# Designing an antibody Fv against a TnsA endonuclease C-terminal domain-containing protein

The target is a TnsA endonuclease C-terminal domain-containing protein from an unclassified Desulfovibrio.

Target sequence: MQQEITFELAKQLKFYFHHFSKTPASTIIKISKTLDVKYDYEAGGSLAEIRGLLASRLLSFDVNIPFRKLTPAEISFVDDISVLEAINV

Starting Fv, numbered sequentially along each chain: VH: QVQLLESGGGLVQPGRSLRLSCAASGFTLRDYAMHWVRQPPGKGLEWVSGSYRRSGRTVYADSVKGRFTISRDSAKNSLHLQMNSLRVEDTALYYCAKLYRFSPLRRRRPNSEDIWGQGTMVTVSS VL: AIRMTQSPSSLSASVGDRVTITCRASQSVFILVNWYQQKPGKAPNLLIYATNNLQSGVPSRFSGSGSGTDFTLTISSLQPEDFATYYCQQTEDDPWTFGGGTKVEIK

The two are predicted to dock like this:
């Protein structure tokens, strides 16, 4: 599976993985609400971006888990994470 | 031309209160997160408080939490800092500022320009 | 609060010198570090935002680098107008915090 990672997509992935690593047991929905408040975004703004990242071919997660229960612990990058970390943003 | 102008500083005794004002011209304060930053004479910068646009949330440094209150007056296009129970260590030049804020979203980047006032001096001394 | 440890606290340098100032965060701040320049009697000026982005009008001799906890401001060839105090700032978490400052003086 080969997909080009743009600098903008890499920046978004690195940003969200940074926050996922802080609270890996919290749901994606809860994390998204916290980020909207923390960064003064419109309500739902972070969730829309996370949903877009989940829909990309770059992330793997269990589709049988109800979305409201999905946590970072169940999400992974489909390629070697060192590839993502080597992209300079 | 955009500008921030602080006022309300002065000499006060410990335990007293003071209210700082910051008048904005050339832009609408309501549209931006706004901040207070202070600098004791001859010392470094300390972030004091922020007022966020969308959530209306206010945030404070631990050193002032419970004593200081940030607020806005939309009708006057002004930012305020109510400072209660003042201590000698609150002595500083107080800046009003619109500060850069990061966004991971690609669309519409914030203008990267900061806007700072000239500061108003607060001296707390017995 | 996230502590920003800035070093050195002061340095003496000559025009033309390469100057490096470092900042270490007590926990990861991703890339959310800004650098400010302040001259006596003036408000701080934003030089660099989000680690390595030069503010409009800032000379290219200024550069920034880092990620996570370790950040660097570099002035490749110091000019007379660069003698000032420099501050790092993290904006990853509330409350926002500045480093202690680095005063760059004429040798």
């Amino acid at each position: 599976m080969q997909q080009e990672i743009t600098f903008e997509l890499a920046k978004q992935l690195k940003f969200y993985f940074h926050h996922f690593s802080k609270t890996p047991a919290s749901t994606i929905i809860k994390i998204s609400k916290t980020l909207d408040v923390k960064y003064d975004y419109e309500a739902g703004g972070s969730l829309a971006e996370i949903r877009g990242l989940l829909a990309s071919r770059l992330l793997s997660f269990d589709v049988n888990i109800p979305f409201r229960k999905l946590t970072p612990a169940e999400i992974s990058f489909v390629d070697d994470i060192s590839v993502l970390e080597a992209i300079n943003v | 031309q955009v500008q921030l102008l602080e006022s309300g500083g002065g000499l006060v005794q410990p335990g007293r209160s003071l209210r700082l004002s910051c008048a904005a011209s050339g832009f609408t304060l309501r549209d931006y997160a706004m901040h207070w930053v202070r600098q004791p004479p001859g010392k470094g910068l300390e972030w004091v408080s922020g007022s966020y646009r969308r959530s209306g949330r206010t945030v404070y440094a631990d050193s002032v939490k419970g004593r200081f209150t940030i607020s806005r007056d939309s009708a006057k296009n002004s930012l305020h800092l109510q400072m209660n129970s003042l201590r000698v260590e609150d002595t500083a030049l107080y800046y009003c500022a619109k500060l850069y804020r990061f966004s991971p979203l690609r669309r519409r980047r914030p203008n990267s320009e900061d806007i700072w006032g000239q500061g108003t001096m607060v001296t707390v001394s017995s | 609060a996230i502590r920003m440890t800035q070093s050195p606290s002061s340095l003496s340098a000559s025009v033309g010198d390469r100057v490096t100032i470092t900042c270490r965060a007590s926990q990861s701040v991703f890339i959310l570090v800004n650098w400010y320049q302040q001259k006596p009697g003036k408000a701080p000026n934003l030089l660099i935002y989000a680690t390595n982005n030069l503010q409009s009008g800032v000379p290219s001799r200024f550069s920034g680098s880092g990620s996570g906890t370790d950040f660097t401001l570099t002035i490749s060839s110091l000019q007379p107008e660069d003698f000032a105090t420099y501050y790092c700032q993290q904006t990853e978490d509330d409350p926002w915090t500045f480093g202690g400052g680095t005063k760059v003086e004429i040798k």

Every structure and binding outcome here comes from computation rather than experiment.

## Round 1

Against the target, the light-chain S28R and F30R variant is predicted to perform far worse than the starting design, which remains the incumbent. Light-chain Phe30 originally rests against target Lys14, Phe15 and His18, while light-chain Ser28 only grazes that histidine. The variant cannot be placed reliably. Losing an aromatic ring and adding positive charge near a lysine may both hurt.

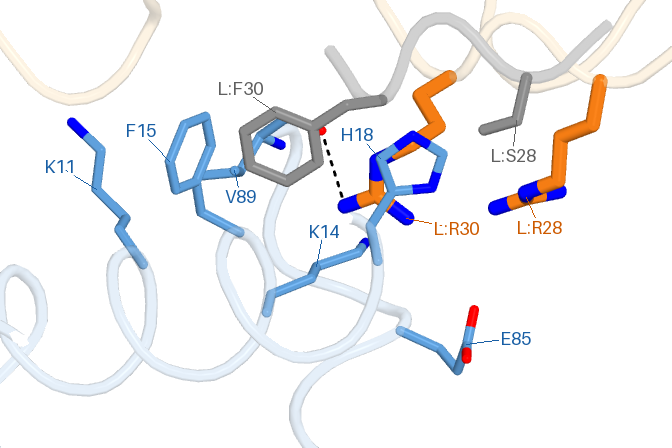
Light-chain S28R and F30R near target Lys14, Phe15 and His18, with old side chains gray, new ones orange and target residues blue. Here and below, any dashes link polar atoms that lie close in one sampled model; some don't hold up in repeat predictions, and the text doesn't count them.

## Round 2

After light-chain N52D, the binder is expected to bind more loosely than the incumbent. Light-chain Asn52 brushes target Val89, whereas the aspartate holds no lasting contact. So small a difference does not explain the decline.

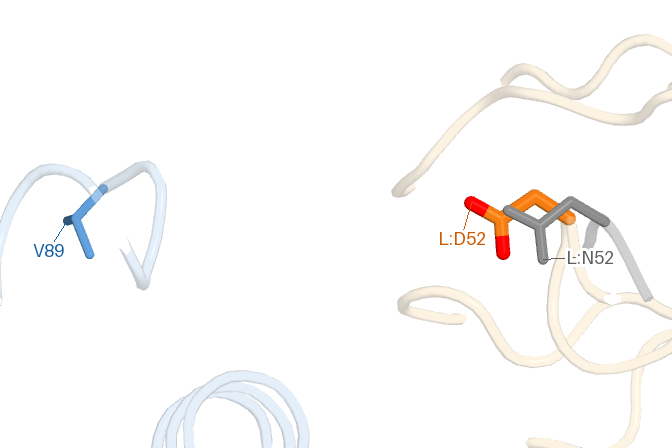
Light-chain N52D beside target Val89.

## Round 3

In the heavy-chain Y52I and R54Y variant, predicted recognition of the target is poorer than in the incumbent. Both positions still touch target Asp40, but the uncharged tyrosine cannot keep the arginine's salt bridge to target Glu42. Three hydrogen bonds elsewhere, to target Val37 and Tyr39, also disappear, so the cost may extend beyond the changed loop.

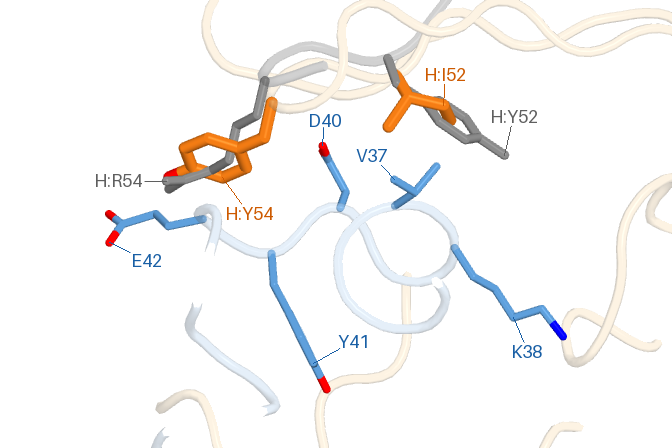
Heavy-chain Y52I and R54Y near target Asp40, Tyr41 and Glu42.

## Round 4

Carrying heavy-chain R106L and light-chain D94G, the modelled complex appears less stable than the incumbent. The arginine lies against target Glu8, which leucine hardly reaches, and glycine gives up the aspartate's faint contact with target Lys38. Each change removes a charge near an opposite one, so either could be responsible.

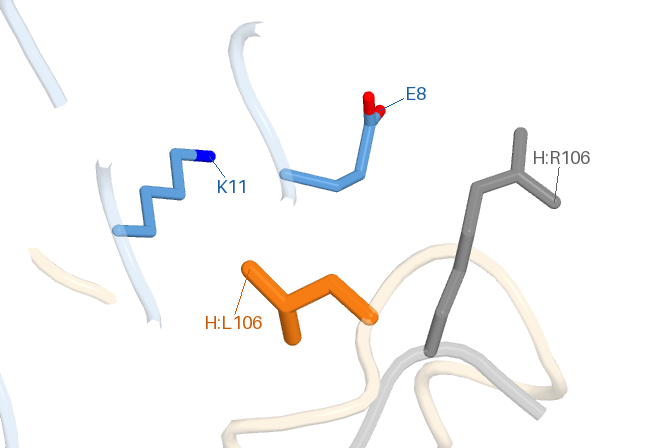
Heavy-chain R106L with target Glu8 and Lys11.

## Round 5

Against the target, the heavy-chain R54N variant is predicted to perform on par with the incumbent and is not adopted. Asparagine loses the salt bridge to target Glu42 but stays against target Asp40, Tyr41 and Glu42, adding a hydrogen bond to the Asp40 backbone. The bridge therefore seems replaceable.

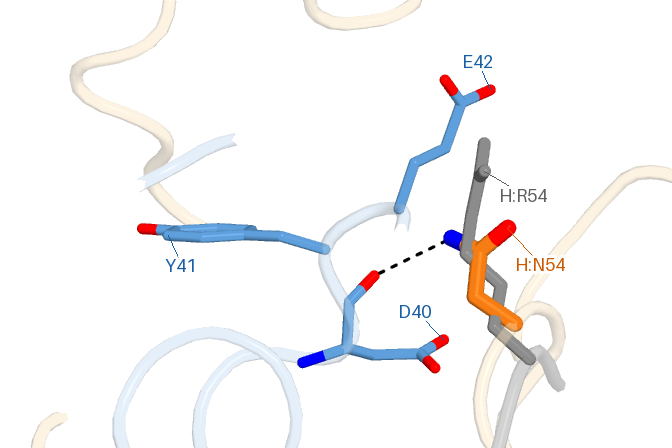
Heavy-chain R54N with target Asp40, Tyr41 and Glu42.

## Round 6

After light-chain V29A, the binder is expected to bind more loosely. Only a glancing contact with target His18 is lost locally, but heavy-chain Arg57 and Arg101 lose their hydrogen bonds to the target backbone. The valine may support the loop's shape and, through it, the seating of the Fv.

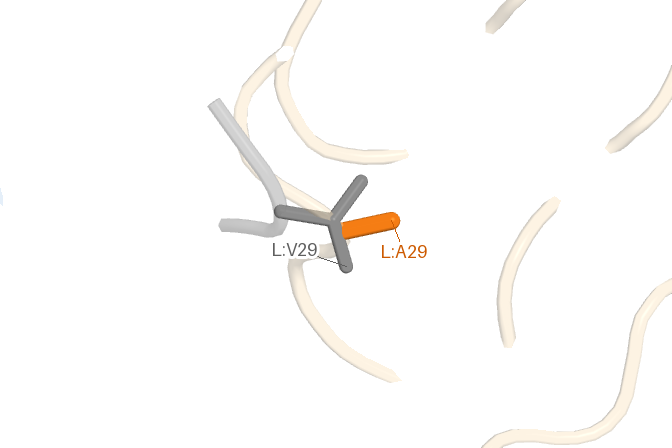
Light-chain V29A, with no target residue close enough to draw.

## Round 7

In the heavy-chain R101W variant, computed recognition is poorer than in the incumbent. A hydrogen bond to the backbone of target Tyr39 survives, but the packing moves from that residue to target Tyr41. A rigid indole may fit here less well than a flexible arginine.

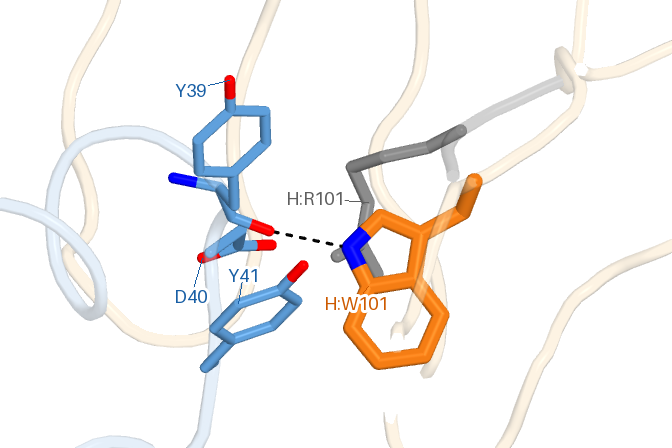
Heavy-chain R101W with target Tyr39, Asp40 and Tyr41.

## Round 8

Carrying heavy-chain R54Y and R57D, the modelled complex appears less stable than the incumbent. The arginines' bonds to target Val37, Asp40 and Glu42 vanish, leaving the tyrosine against Val37 and the aspartate without a steady partner. The binder shifts, and heavy-chain Phe102 leaves target Lys11 and Phe15. New contacts from heavy-chain Ser103 and Leu105 apparently do not compensate.

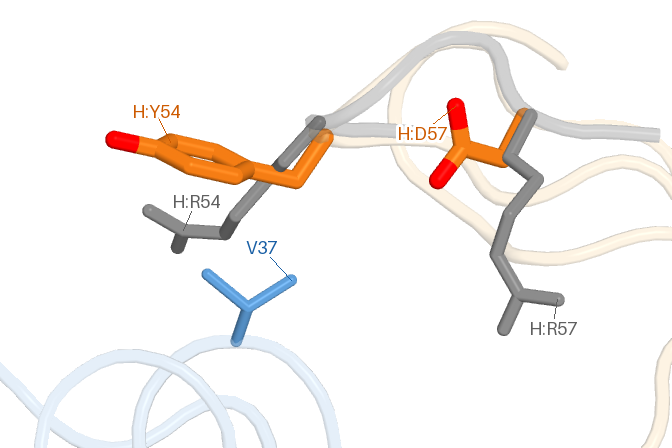
Heavy-chain R54Y and R57D near target Val37, with the old binder laid onto the new pose.

## Round 9

Against the target, the heavy-chain R106K and light-chain E92D variant is predicted to perform better than the incumbent, until now the starting design. Both changes carry forward.

Light-chain Asp92, one methylene shorter than glutamate, keeps the hydrogen bond and packing with target His18, the salt bridge to target Lys22 and a backbone hydrogen bond to target Lys38. It gives up the Lys38 salt bridge and a bond to target Tyr39. Heavy-chain Lys106 leaves target Glu8 and just reaches Glu49, while heavy-chain Ser103 and Leu105 settle against target Tyr41. The shorter acid may allow closer seating, though this round cannot separate the two changes.

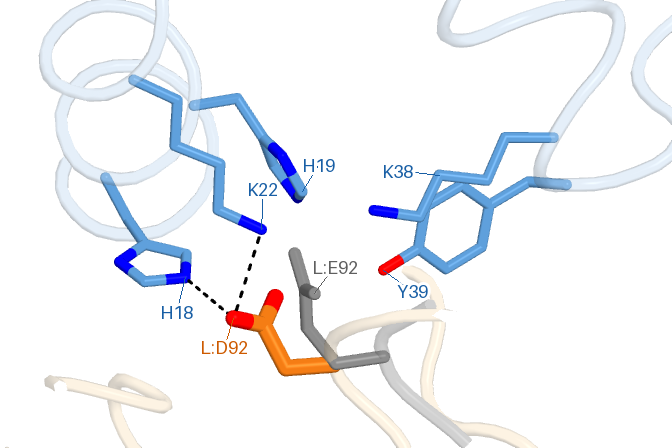
Light-chain E92D with target His18, Lys22, Lys38 and Tyr39.

## Round 10

After light-chain L32Q, the binder is expected to bind tighter, and the variant becomes the incumbent. The leucine by now only skims target Tyr39, whereas glutamine hydrogen-bonds to it. An amide can both donate and accept hydrogen bonds, which plausibly makes it the better partner for this tyrosine.

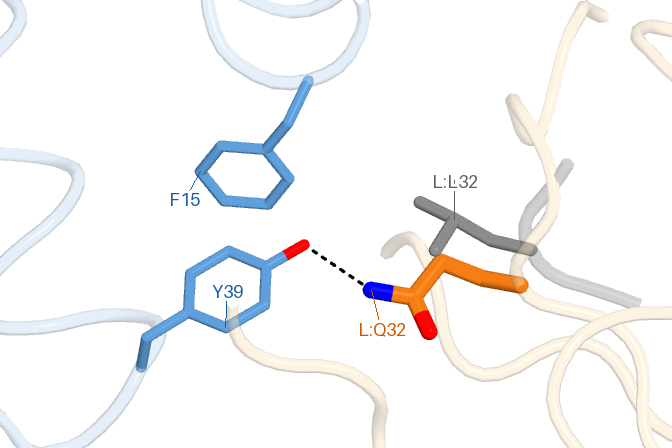
Light-chain L32Q with target Phe15 and Tyr39.

## Round 11

In the light-chain D92V variant, predicted recognition is far poorer than in the incumbent. Valine retains the backbone hydrogen bond to target Lys38 but loses the contacts with target His18 and Lys22. Light-chain Asp93 takes over the bridge to that lysine without rescuing the design, suggesting that a nearby charge is not enough.

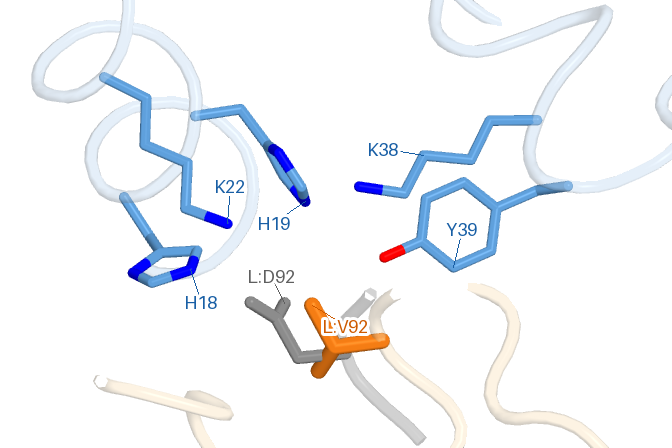
Light-chain D92V with target His18, Lys22 and Lys38.

## Round 12

Carrying light-chain D92E, the modelled complex appears far less stable than the incumbent. The restored glutamate bridges both target Lys22 and Lys38 and hydrogen-bonds to target His18 and Tyr39. However, light-chain Gln32 loses its bond to that tyrosine, and heavy-chain Phe102 comes off target Phe15. This single change shows that length matters in this background, perhaps because the longer acid competes with the glutamine.

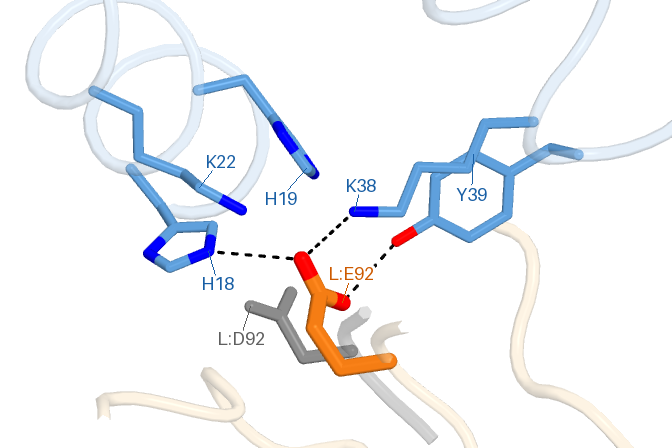
Light-chain D92E with target His18, Lys22, Lys38 and Tyr39.

## Round 13

Against the target, the heavy-chain P104N and light-chain I31Y variant is predicted to perform far worse than the incumbent. The proline nestles against target Gln12, Phe15 and Tyr16, while asparagine makes only faint contacts. The isoleucine lies against target Lys11, while tyrosine meets target Val89 instead. Neighbouring contacts with target Phe15, Tyr39 and Tyr41 also go. Lost proline rigidity, added bulk or both could be the cause.

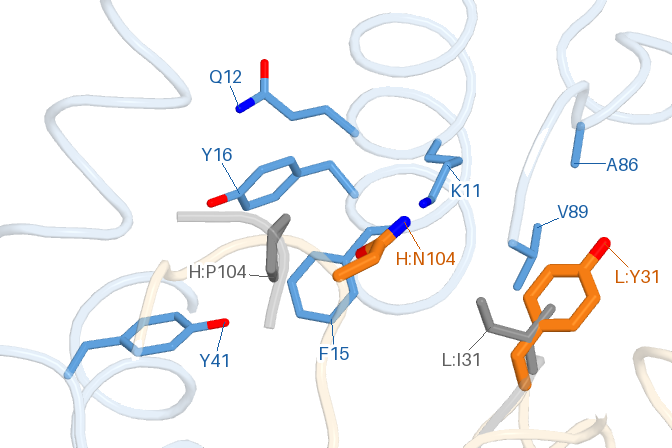
Heavy-chain P104N and light-chain I31Y with target Lys11, Gln12, Phe15, Tyr16 and Val89.

## Round 14

After heavy-chain R101Q and R108N, the binder is expected to bind more loosely. Glutamine stays against target Tyr39 and removes a positive charge near target Lys38, but loses the hydrogen bond to that lysine's backbone. Asparagine bonds to the backbone of target Asp40, where its predecessor had no steady contact. Heavy-chain Phe102 meanwhile leaves target Lys11 and Phe15, which may outweigh the gains.

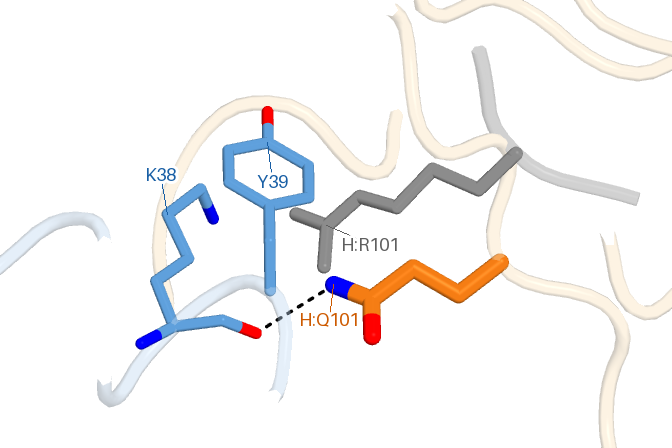
Heavy-chain R101Q with target Lys38 and Tyr39.

## Round 15

In the heavy-chain R53S variant, computed recognition is about equal to that of the incumbent, which stays. Serine hydrogen-bonds to target Asp40 through both backbone and side chain, where arginine made only slight contact. These bonds may merely replace bonds to water.

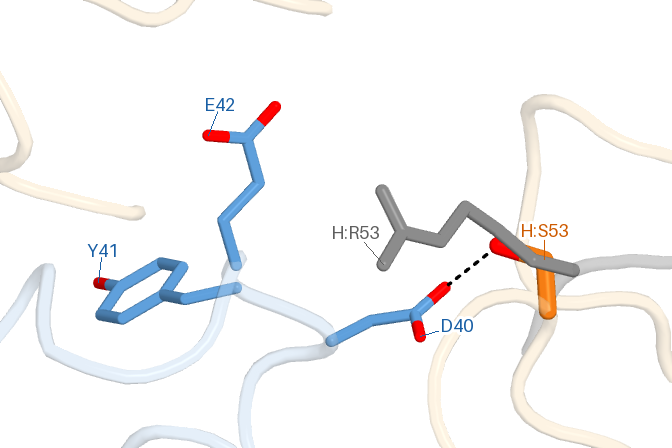
Heavy-chain R53S with target Asp40, Tyr41 and Glu42.

## Round 16

Carrying heavy-chain K106I and light-chain D92E, the modelled complex appears far less stable than the incumbent. Isoleucine, like lysine, scarcely meets the target. Glutamate adds bonds to target His19, Lys38 and Tyr39, but light-chain Gln32 again loses target Tyr39, and heavy-chain Phe102 loses target Phe15. The resemblance to round 12 suggests that glutamate is enough to explain the drop.

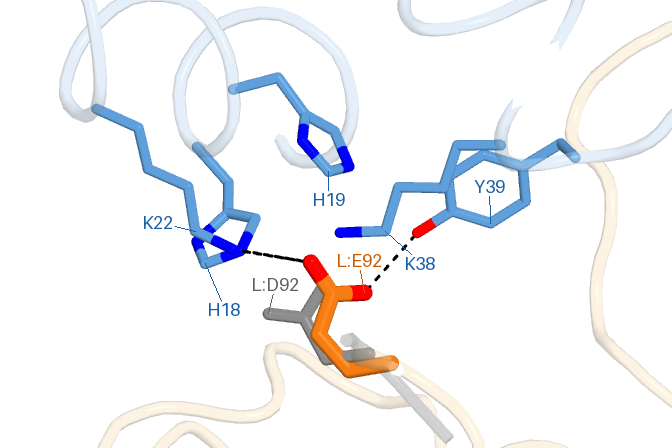
Light-chain D92E with target His18, His19, Lys38 and Tyr39.

## Round 17

Against the target, the light-chain V29D and D92E variant is predicted to perform far worse than the incumbent. Beforehand, the valine grazes target His18 and the aspartate engages target His18, Lys22 and Lys38. No reliable arrangement emerges for the variant, so its contacts offer no explanation, although rounds 6 and 12 suggest that both positions are sensitive.

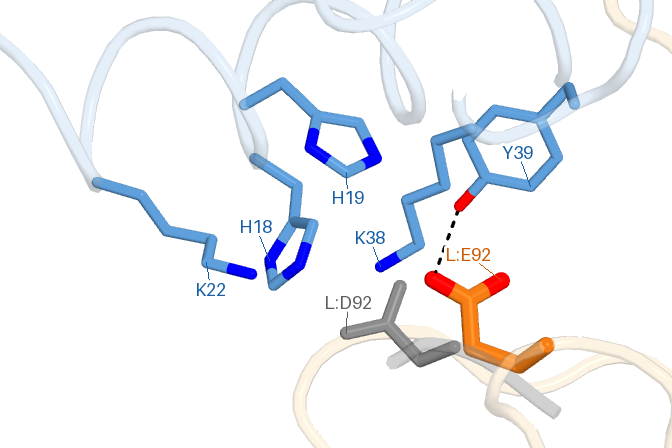
Light-chain D92E near target His18, Lys22, Lys38 and Tyr39.

## Final design

The best design is the incumbent from round 10, carrying heavy-chain R106K and light-chain L32Q and E92D. It is predicted to bind far better than the start, with moderate confidence in the modelled interface.

Final sequence: VH: QVQLLESGGGLVQPGRSLRLSCAASGFTLRDYAMHWVRQPPGKGLEWVSGSYRRSGRTVYADSVKGRFTISRDSAKNSLHLQMNSLRVEDTALYYCAKLYRFSPLKRRRPNSEDIWGQGTMVTVSS VL: AIRMTQSPSSLSASVGDRVTITCRASQSVFIQVNWYQQKPGKAPNLLIYATNNLQSGVPSRFSGSGSGTDFTLTISSLQPEDFATYYCQQTDDDPWTFGGGTKVEIK

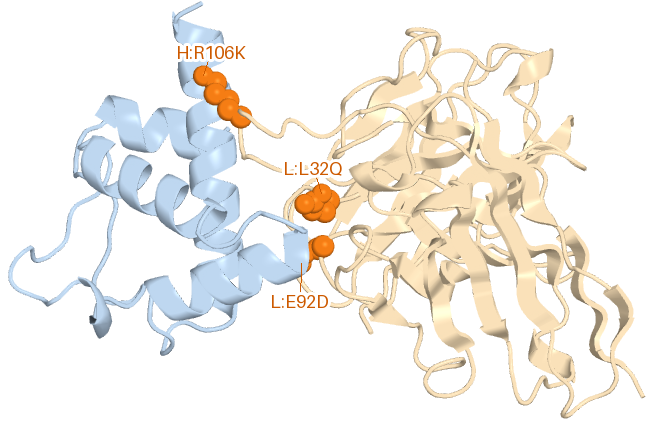
The whole final complex, with the target pale blue, the binder pale orange and side chains that differ from the start as orange spheres.

## What this target wants

The predictions most clearly favor a short acid at light-chain position 92, facing target His18 and Lys22, together with an amide at light-chain position 32 to bond with target Tyr39.

They also favor keeping the nonpolar rings of light-chain Phe30 and heavy-chain Phe102 and Pro104 around target Phe15, although that evidence comes from paired changes and indirect losses. Heavy-chain Ser103 and Leu105 cover target Tyr41, and heavy-chain Arg57 and Arg101 hold the backbone of target Lys38. Heavy-chain positions 53 and 54 each tolerate a smaller polar residue.

The predictions argue against glutamate or valine at light-chain position 92, tryptophan at heavy-chain position 101, and assuming that peripheral residues such as light-chain Val29 and Asn52 are free to change. Extra polar bonds appear to be a poor trade when they come with lost packing against target Phe15.